Designing a nanobody against an archaeal DUF5678 protein

Our target was a DUF5678 domain-containing protein from a Thermoprotei archaeon. The site on it combined strands rich in hydrophobic side chains with neighbouring loops and with helices bearing charged residues.

Here is the target: MSGVEVVELVKPGELDRVPPGKWAAIKDGKVVAWANSLEELRRVMEKKGYKRDEYYVIKVPSHNLLVV

And here is the starting binder, a nanobody of 124 residues: QVQLVESGGGSVQAGGSLRLSCAASGSLSSFLTKAWFRQAPGKGREGVAVIGDGTYYADAVKGRFTISQDNAKNTLYLQMNSLKPEDTAMYYCAASNALGGPSLPGRLQLYSYWGQGTQVTVSS

The two are predicted to dock like this:
């Protein structure tokens, strides 16, 4: 199955505006919201009118990684 | 670059059991979502079991298959009981740095990391 195409979940540059360590909600390749925890993010998204199956969640890394 | 490697496939009589394993080259716990998919000859790839915001199973395997993760061994498992000939397929381990909602077992787009698969054949 070497032909399976990798699909980008978030468009380039979208995560740049998300503070490090935050949980971010992604819809149609764009960041819609972020919060300090998954639970808080789910509540924010519910208030915005999104169902849980309408978006993805990622956690933005807290620190830059050193490349060894 | 993370690699996923499945093992534990084989041939078994109907009613039998198999346990599939998926070893990860990086930390398995760093992925927010882990899943097993399968593809039967001439069919599309379909979700079988998912660990993410909760645990989810395809209707065809509920009560028979169990997905689990062993952090000490950095391995994802699929325990397959009461196997049927229609379970015959190539089984794939998949992982994502993203978390989706309850309907996601069938959404291939969530998963950026895939193994090469292990064959399961169930004879009558």
């Amino acid at each position: 199955m070497s032909g399976v195409e990798v699909v980008e979940l978030v468009k380039p540059g979208e995560l740049d505006r998300v503070p490090p360590g935050k949980w971010a909600a992604i819809k149609d390749g764009k960041v819609v919201a972020w919060a300090n925890s998954l639970e808080e993010l789910r509540r924010v998204m519910e208030k915005k009118g999104y169902k849980r199956d309408e978006y993805y969640v990622i956690k933005v890394p807290s620190h830059n990684l050193l490349v060894v | 670059q993370v690699q996923l490697v499945e093992s534990g496939g084989g041939s078994v009589q109907a009613g039998g059991s198999l346990r599939l394993s998926c070893a990860a080259s990086g930390s398995l716990s760093s992925f927010l979502t882990k899943a097993w998919f399968r593809q039967a000859p001439g069919k599309g790839r379909e979700g079988v079991a998912v660990i993410g915001d909760g645990t989810y199973y395809a209707d065809a395997v509920k009560g028979r298959f169990t997905i689990s993760q062993d952090n000490a061994k950095n391995t994802l498992y699929l325990q397959m009981n009461s196997l049927k000939p229609e379970d015959t397929a190539m089984y794939y381990c998949a992982a994502s740095n993203a978390l989706g909602g309850p309907s996601l077992p069938g959404r291939l787009q969530l998963y950026s990391y895939w193994g090469q698969g292990t064959q399961v054949t169930v004879s009558s």

Everything said here about structure and binding came from computational predictions, with nothing measured. Residues are numbered sequentially along each chain rather than by an antibody scheme.

At the start, the binder's Leu32, in CDR1, rested on the target's Trp23 and Ile58. Its Asp53, in CDR2, formed salt bridges with target Arg42 and Arg52. In CDR3, Leu99 lay against target Leu38 and shared a backbone hydrogen bond with target Val57, while Gln109 and Leu110 met target Val7 and Tyr56, respectively. Each mutant was made from the best design so far, which I'll call the parent sequence, and compared with it.

Mutant 1. Introducing G101W into the binder decreased its predicted affinity for the target. Gly101, in CDR3, had only brushed target Arg52, Asp53 and Tyr55, and the tryptophan version could not be placed reliably. The loop may have needed glycine's small size or backbone freedom, and the glycine stayed.

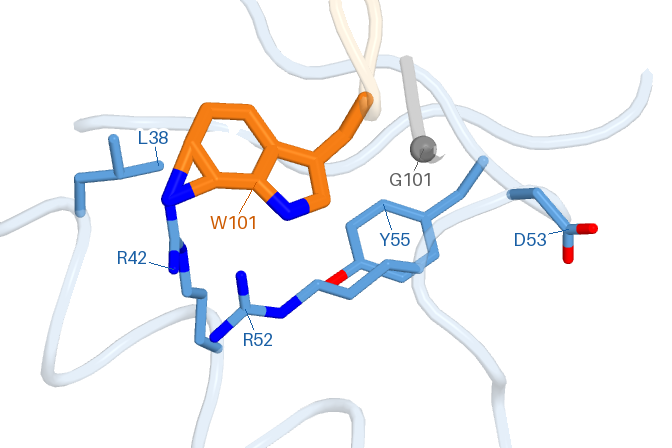
G101W is shown near target Arg52, Asp53 and Tyr55, with the old side chain in gray, the new one in orange and target residues in blue. These views use one predicted model apiece and draw its polar contacts as dashes; only those that persist from model to model count as bonds in the text.

Mutant 2. L110M was predicted to be favorable for binding, and it entered the parent sequence. Both leucine and methionine at this CDR3 position leaned on target Tyr56, so the contacts alone did not explain the gain. Perhaps the flexible, sulfur-containing chain fitted the aromatic ring more comfortably.

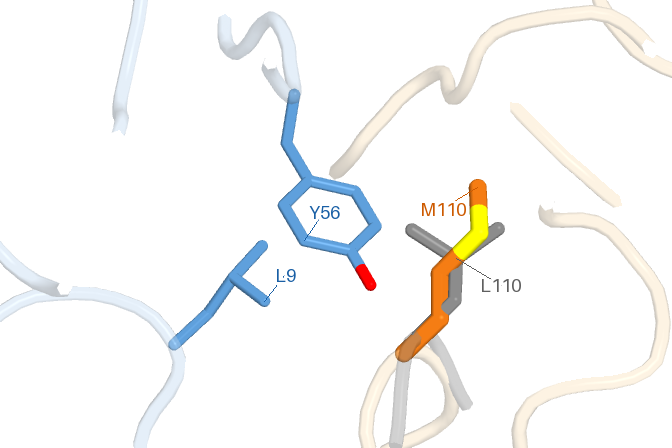
L110M is shown beside target Leu9 and Tyr56.

Mutant 3. Given A98F and Q109R, both in CDR3, predicted binding rose, and both changes were carried forward. Ala98 had scarcely reached target Leu9, Val57 and Ile58, whereas Phe98 settled against target Leu9, Val10, Ile26 and Ile58. Arg109 gave up the glutamine's packing on target Val7 and its hydrogen bond to target Tyr56. Covering a hydrophobic patch plausibly outweighed those losses, though this mutant did not separate the two changes.

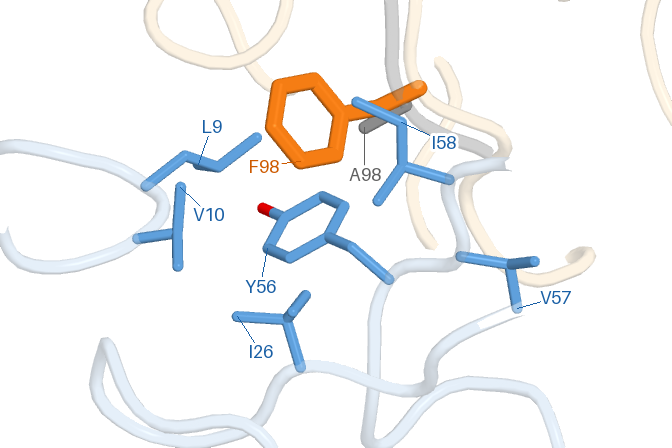
A98F is shown among target Leu9, Val10, Ile26 and Ile58.

Mutant 4. With F98W, the binder was expected to hold the target more loosely. Tryptophan kept the phenylalanine's partners and added target Tyr56 and Val57, and the binder's Arg107 also came against that tyrosine. So a wider set of contacts did not make a better design. The larger ring may have fitted awkwardly, and Phe98 was retained.

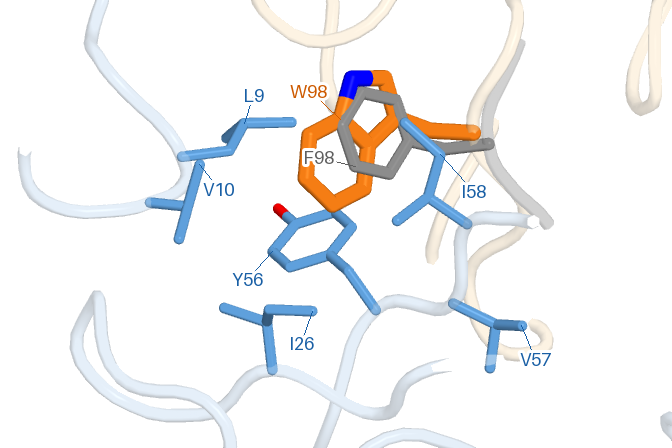
F98W is shown with target Leu9, Val10, Ile26, Tyr56, Val57 and Ile58.

Mutant 5. F98W with G100A amounted to a large predicted setback, and neither was kept. Trp98 made the same contacts as in the previous mutant, and Ala100 pressed on target Tyr56, which the glycine had only grazed. Since the pair fared worse than F98W alone, the added methyl group probably crowded or constrained CDR3, at least alongside tryptophan.

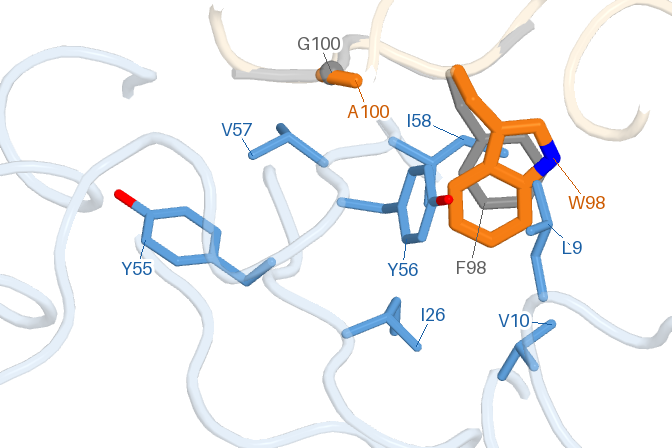
F98W and G100A are shown with target Leu9, Ile26, Tyr55, Tyr56 and Ile58.

Mutant 6. Introducing L32F and L99S greatly decreased the predicted affinity, so the parent sequence stood. In the parent, Leu32 had touched target Trp23, and Leu99 had covered target Leu38 and Val57. The mutant gave no trustworthy bound arrangement. Enlarging one hydrophobic anchor and making another small and polar could each have done harm.

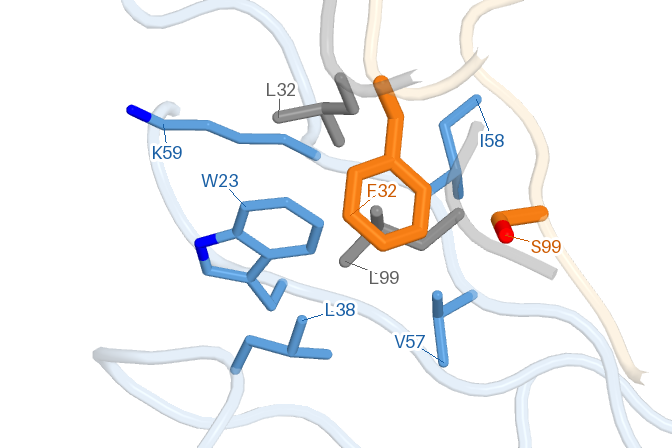
L32F and L99S are shown with target Trp23, Leu38, Val57 and Ile58.

Mutant 7. L32N was computed to be strongly unfavorable and was dropped. The leucine in CDR1 had rested against target Trp23, but with asparagine the binder's position became uncertain. An amide is costly to take out of water without hydrogen-bond partners, which suggested that this spot needed a nonpolar side chain.

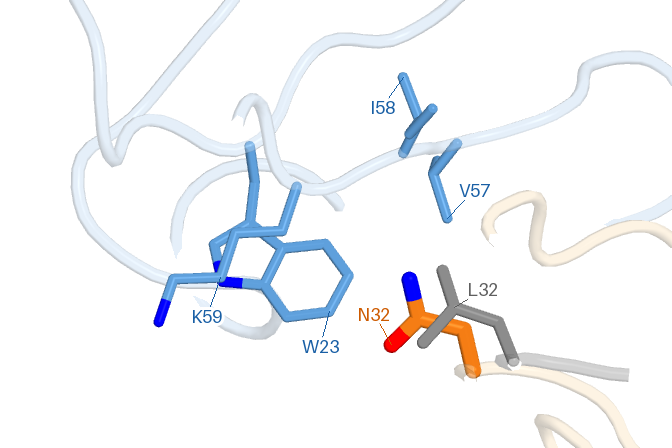
L32N is shown near target Trp23, Val57, Ile58 and Lys59.

Mutant 8. Modelled binding, given F98L, dropped. Leucine still reached target Leu9 and Ile58, but it lost the phenylalanine's hold on target Val10 and Ile26. Being hydrophobic was apparently not enough here without the ring's reach or flat shape, and Phe98 stayed.

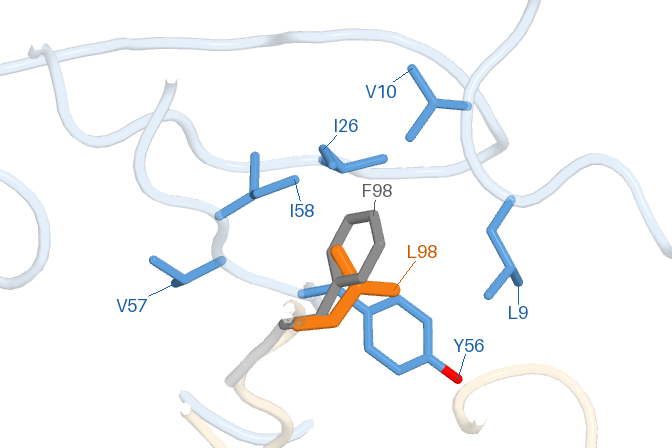
F98L is shown among target Leu9, Val10, Ile26 and Ile58.

Mutant 9. As for L99E, the binder was predicted to bind far more loosely, and the leucine was kept. Glutamate preserved the backbone hydrogen bond with target Val57, and binder Gly101 gained one with target Tyr55. However, the packing against target Leu38 and Val57 disappeared. Backbone bonding seemingly could not make up for putting a charge beside that nonpolar surface.

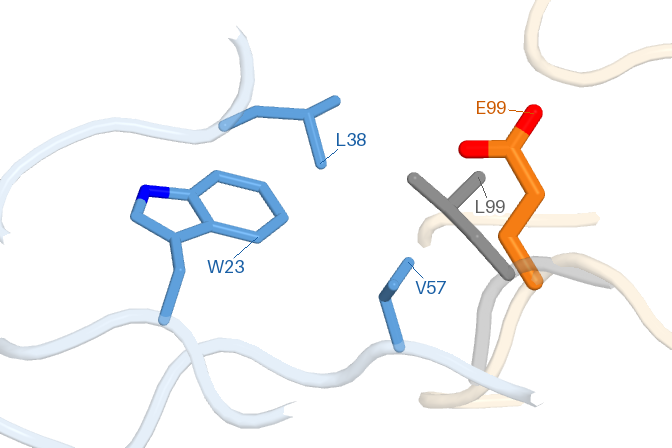
L99E is shown with target Trp23, Leu38 and Val57.

Mutant 10. Taken together, T33S and N97L were a predicted improvement and gave us a new parent sequence. Position 33, in CDR1, had no lasting target contact before or after, and position 97, in CDR3, only skimmed target Val57 and Ile58 either way. Elsewhere, binder Ser103 gained a backbone hydrogen bond to the target's Asp53. The effect may have come through loop shape, and neither change could be credited alone.

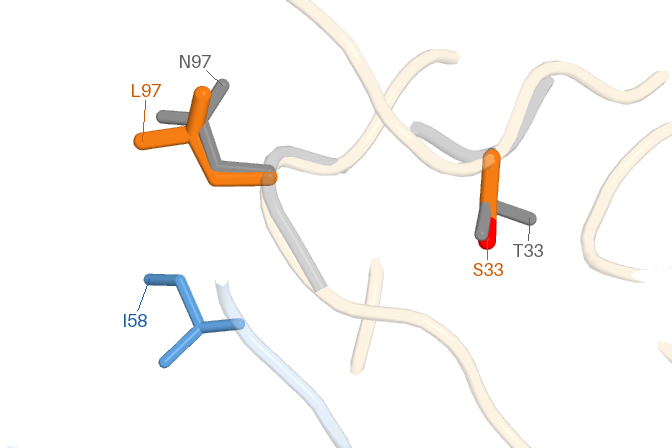
T33S and N97L are shown with target Ile58.

Mutant 11. Introducing F98A and R109K sharply decreased the computed affinity, and both were discarded. Phe98 had been seated on target Leu9, Val10 and Ile58, while alanine made only glancing contacts. Lys109, like the arginine, hardly touched target Leu9. Binder Ser103 now lay against target Asp53 without its backbone hydrogen bond. Losing the ring was a likely cause, but the lysine could have contributed.

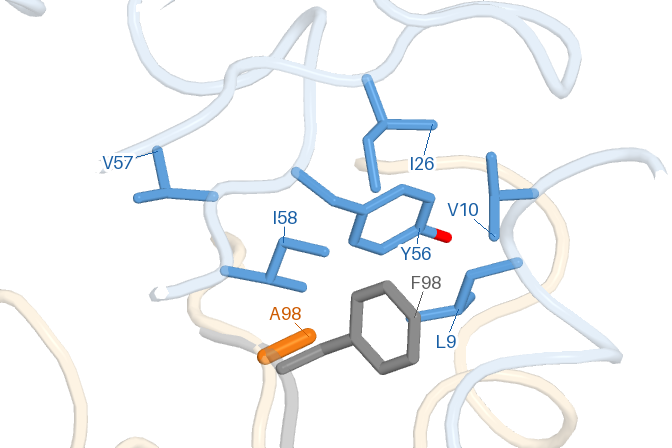
F98A is shown with target Leu9, Val10, Val57 and Ile58.

Mutant 12. L32F with R109K was highly unfavorable in the predictions, and the parent sequence remained. Phe32 kept target Trp23 but exchanged target Ile58 for Lys59, while Lys109 closed onto target Leu9. Meanwhile, binder Leu99 lost its packing on target Leu38, Pro102 its packing on target Arg52, and Ser103 its backbone hydrogen bond to target Asp53. The bulkier ring may have shifted the binder, although neither change was tested alone.

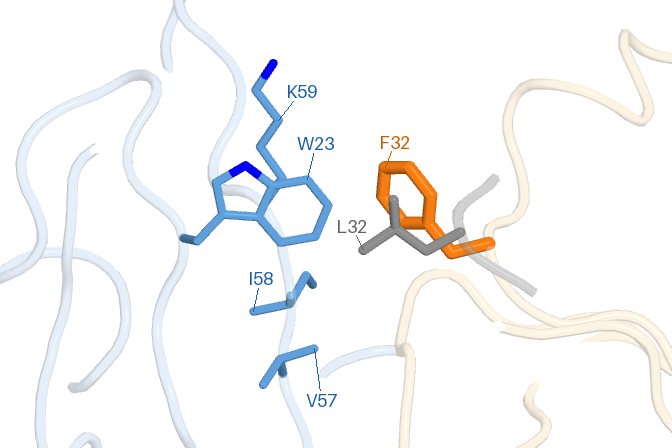
L32F is shown near target Trp23, Ile58 and Lys59.

Mutant 13. Given M110I, expected binding fell, so methionine stayed. Isoleucine kept target Tyr56 and added target Leu9, but binder Pro102 came away from target Arg52, and Ser103 lost its backbone hydrogen bond to target Asp53. Methionine had now beaten both leucine and isoleucine, suggesting that an unbranched chain was easier to accommodate here.

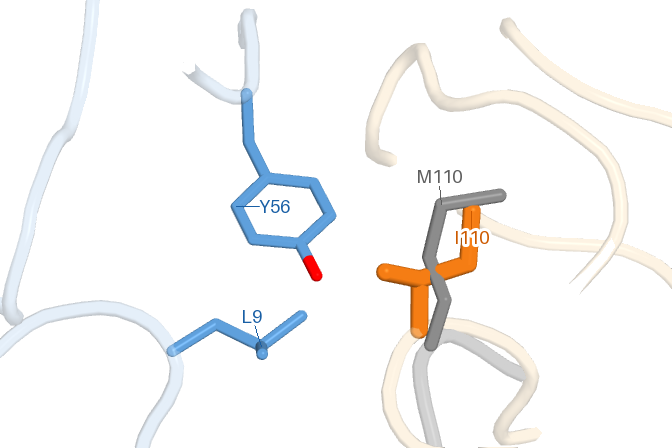
M110I is shown beside target Leu9 and Tyr56.

Mutant 14. With L104F, the binder was predicted to bind about as well as the parent sequence, and the change was not adopted. Leu104, in CDR3, had lain against target Asp53, whereas phenylalanine found no consistent partner. That particular contact apparently mattered little.

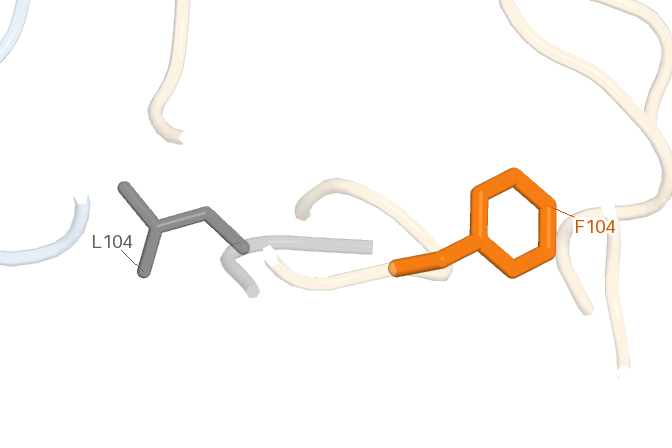
L104F is shown with the old binder laid onto the new pose.

Mutant 15. D53Q and R109N added up to a predicted setback and were left behind. The binder's Gln53 touched target Leu38 and hydrogen-bonded to target Arg42 and Arg52, in place of the aspartate's salt bridges. Position 109 made only faint contacts before and after. A neutral amide probably served two arginines less well than a negative charge had, though the second change may have played a part.

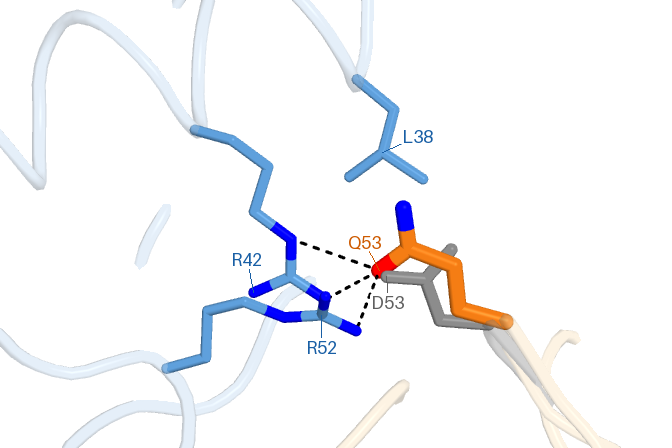
D53Q is shown with target Leu38, Arg42 and Arg52.

Mutant 16. Introducing F98L, this time into the parent sequence carrying Ser33 and Leu97, again decreased the predicted affinity. Leucine held target Leu9 and Ile58 and picked up target Tyr56, but once more it missed target Val10. The repeat supported a preference for phenylalanine's shape, and Phe98 remained.

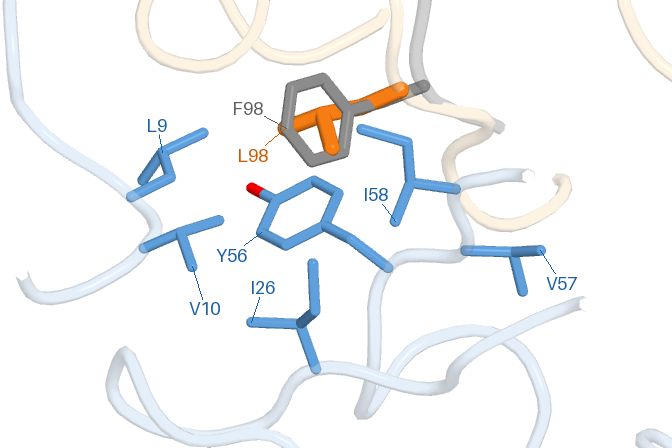
F98L is shown with target Leu9, Val10, Tyr56 and Ile58.

Mutant 17. P105A was modelled as favorable and was carried forward. Neither proline nor alanine at this CDR3 position stayed in contact with the target. Its neighbour Leu104, however, gained packing against target Tyr55, while binder Pro102 lost its packing on target Arg52. Removing proline's constraint may have let the loop settle differently.

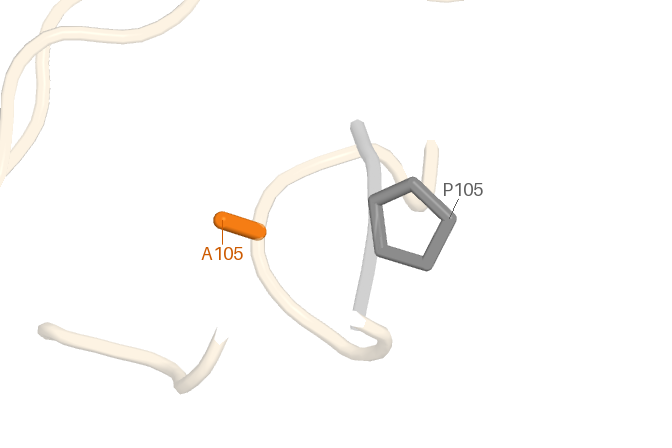
P105A is shown with the old binder superimposed on the new pose.

That last mutant was the best design overall. It carried T33S, N97L, A98F, P105A, Q109R and L110M, and it was predicted to bind far better than the starting nanobody, with a confidently modelled interface.

Here is its sequence: QVQLVESGGGSVQAGGSLRLSCAASGSLSSFLSKAWFRQAPGKGREGVAVIGDGTYYADAVKGRFTISQDNAKNTLYLQMNSLKPEDTAMYYCAASLFLGGPSLAGRLRMYSYWGQGTQVTVSS

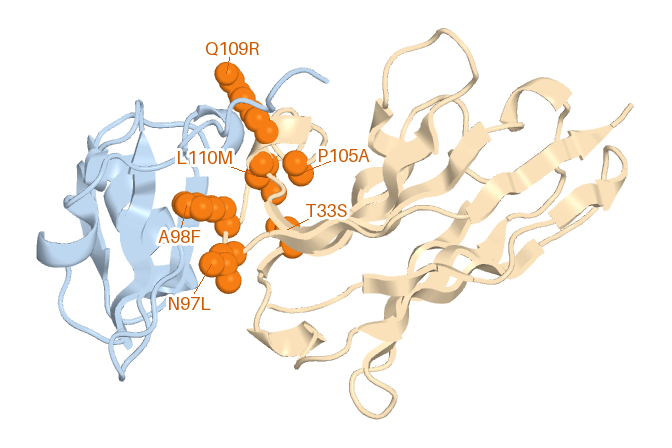
The whole final complex is shown with the target in pale blue, the binder in pale orange and side chains that differ from the start as orange spheres.

So what did this target want from a binder? The predictions favored hydrophobic side chains of the right size and shape. Phe98 covered target Leu9, Val10, Tyr56 and Ile58, and it outperformed both leucine and tryptophan. Leu32 suited target Trp23 and Ile58, while Leu99 met target Leu38 and paired its backbone with target Val57. Flexible Met110, against target Leu9 and Tyr56, was preferred to the branched alternatives.

Around that core, the favored design kept a negative charge at binder position 53, facing target Arg42 and Arg52. Its Ser103 hydrogen-bonded to the target's Asp53, and its Leu104 lay along target Asp53, Tyr55 and Tyr56. Some gains came from positions with little or no target contact, presumably through loop shape.

The predictions argued against polar or charged replacements for the binder's Leu32 and Leu99, and against a bulky residue in place of Gly101. Less certainly, because those changes came in pairs, they also disfavored enlarging Gly100 or Leu32, or neutralizing the binder's Asp53. Above all, they favored a close fit at the hydrophobic anchors over simply touching more of the target.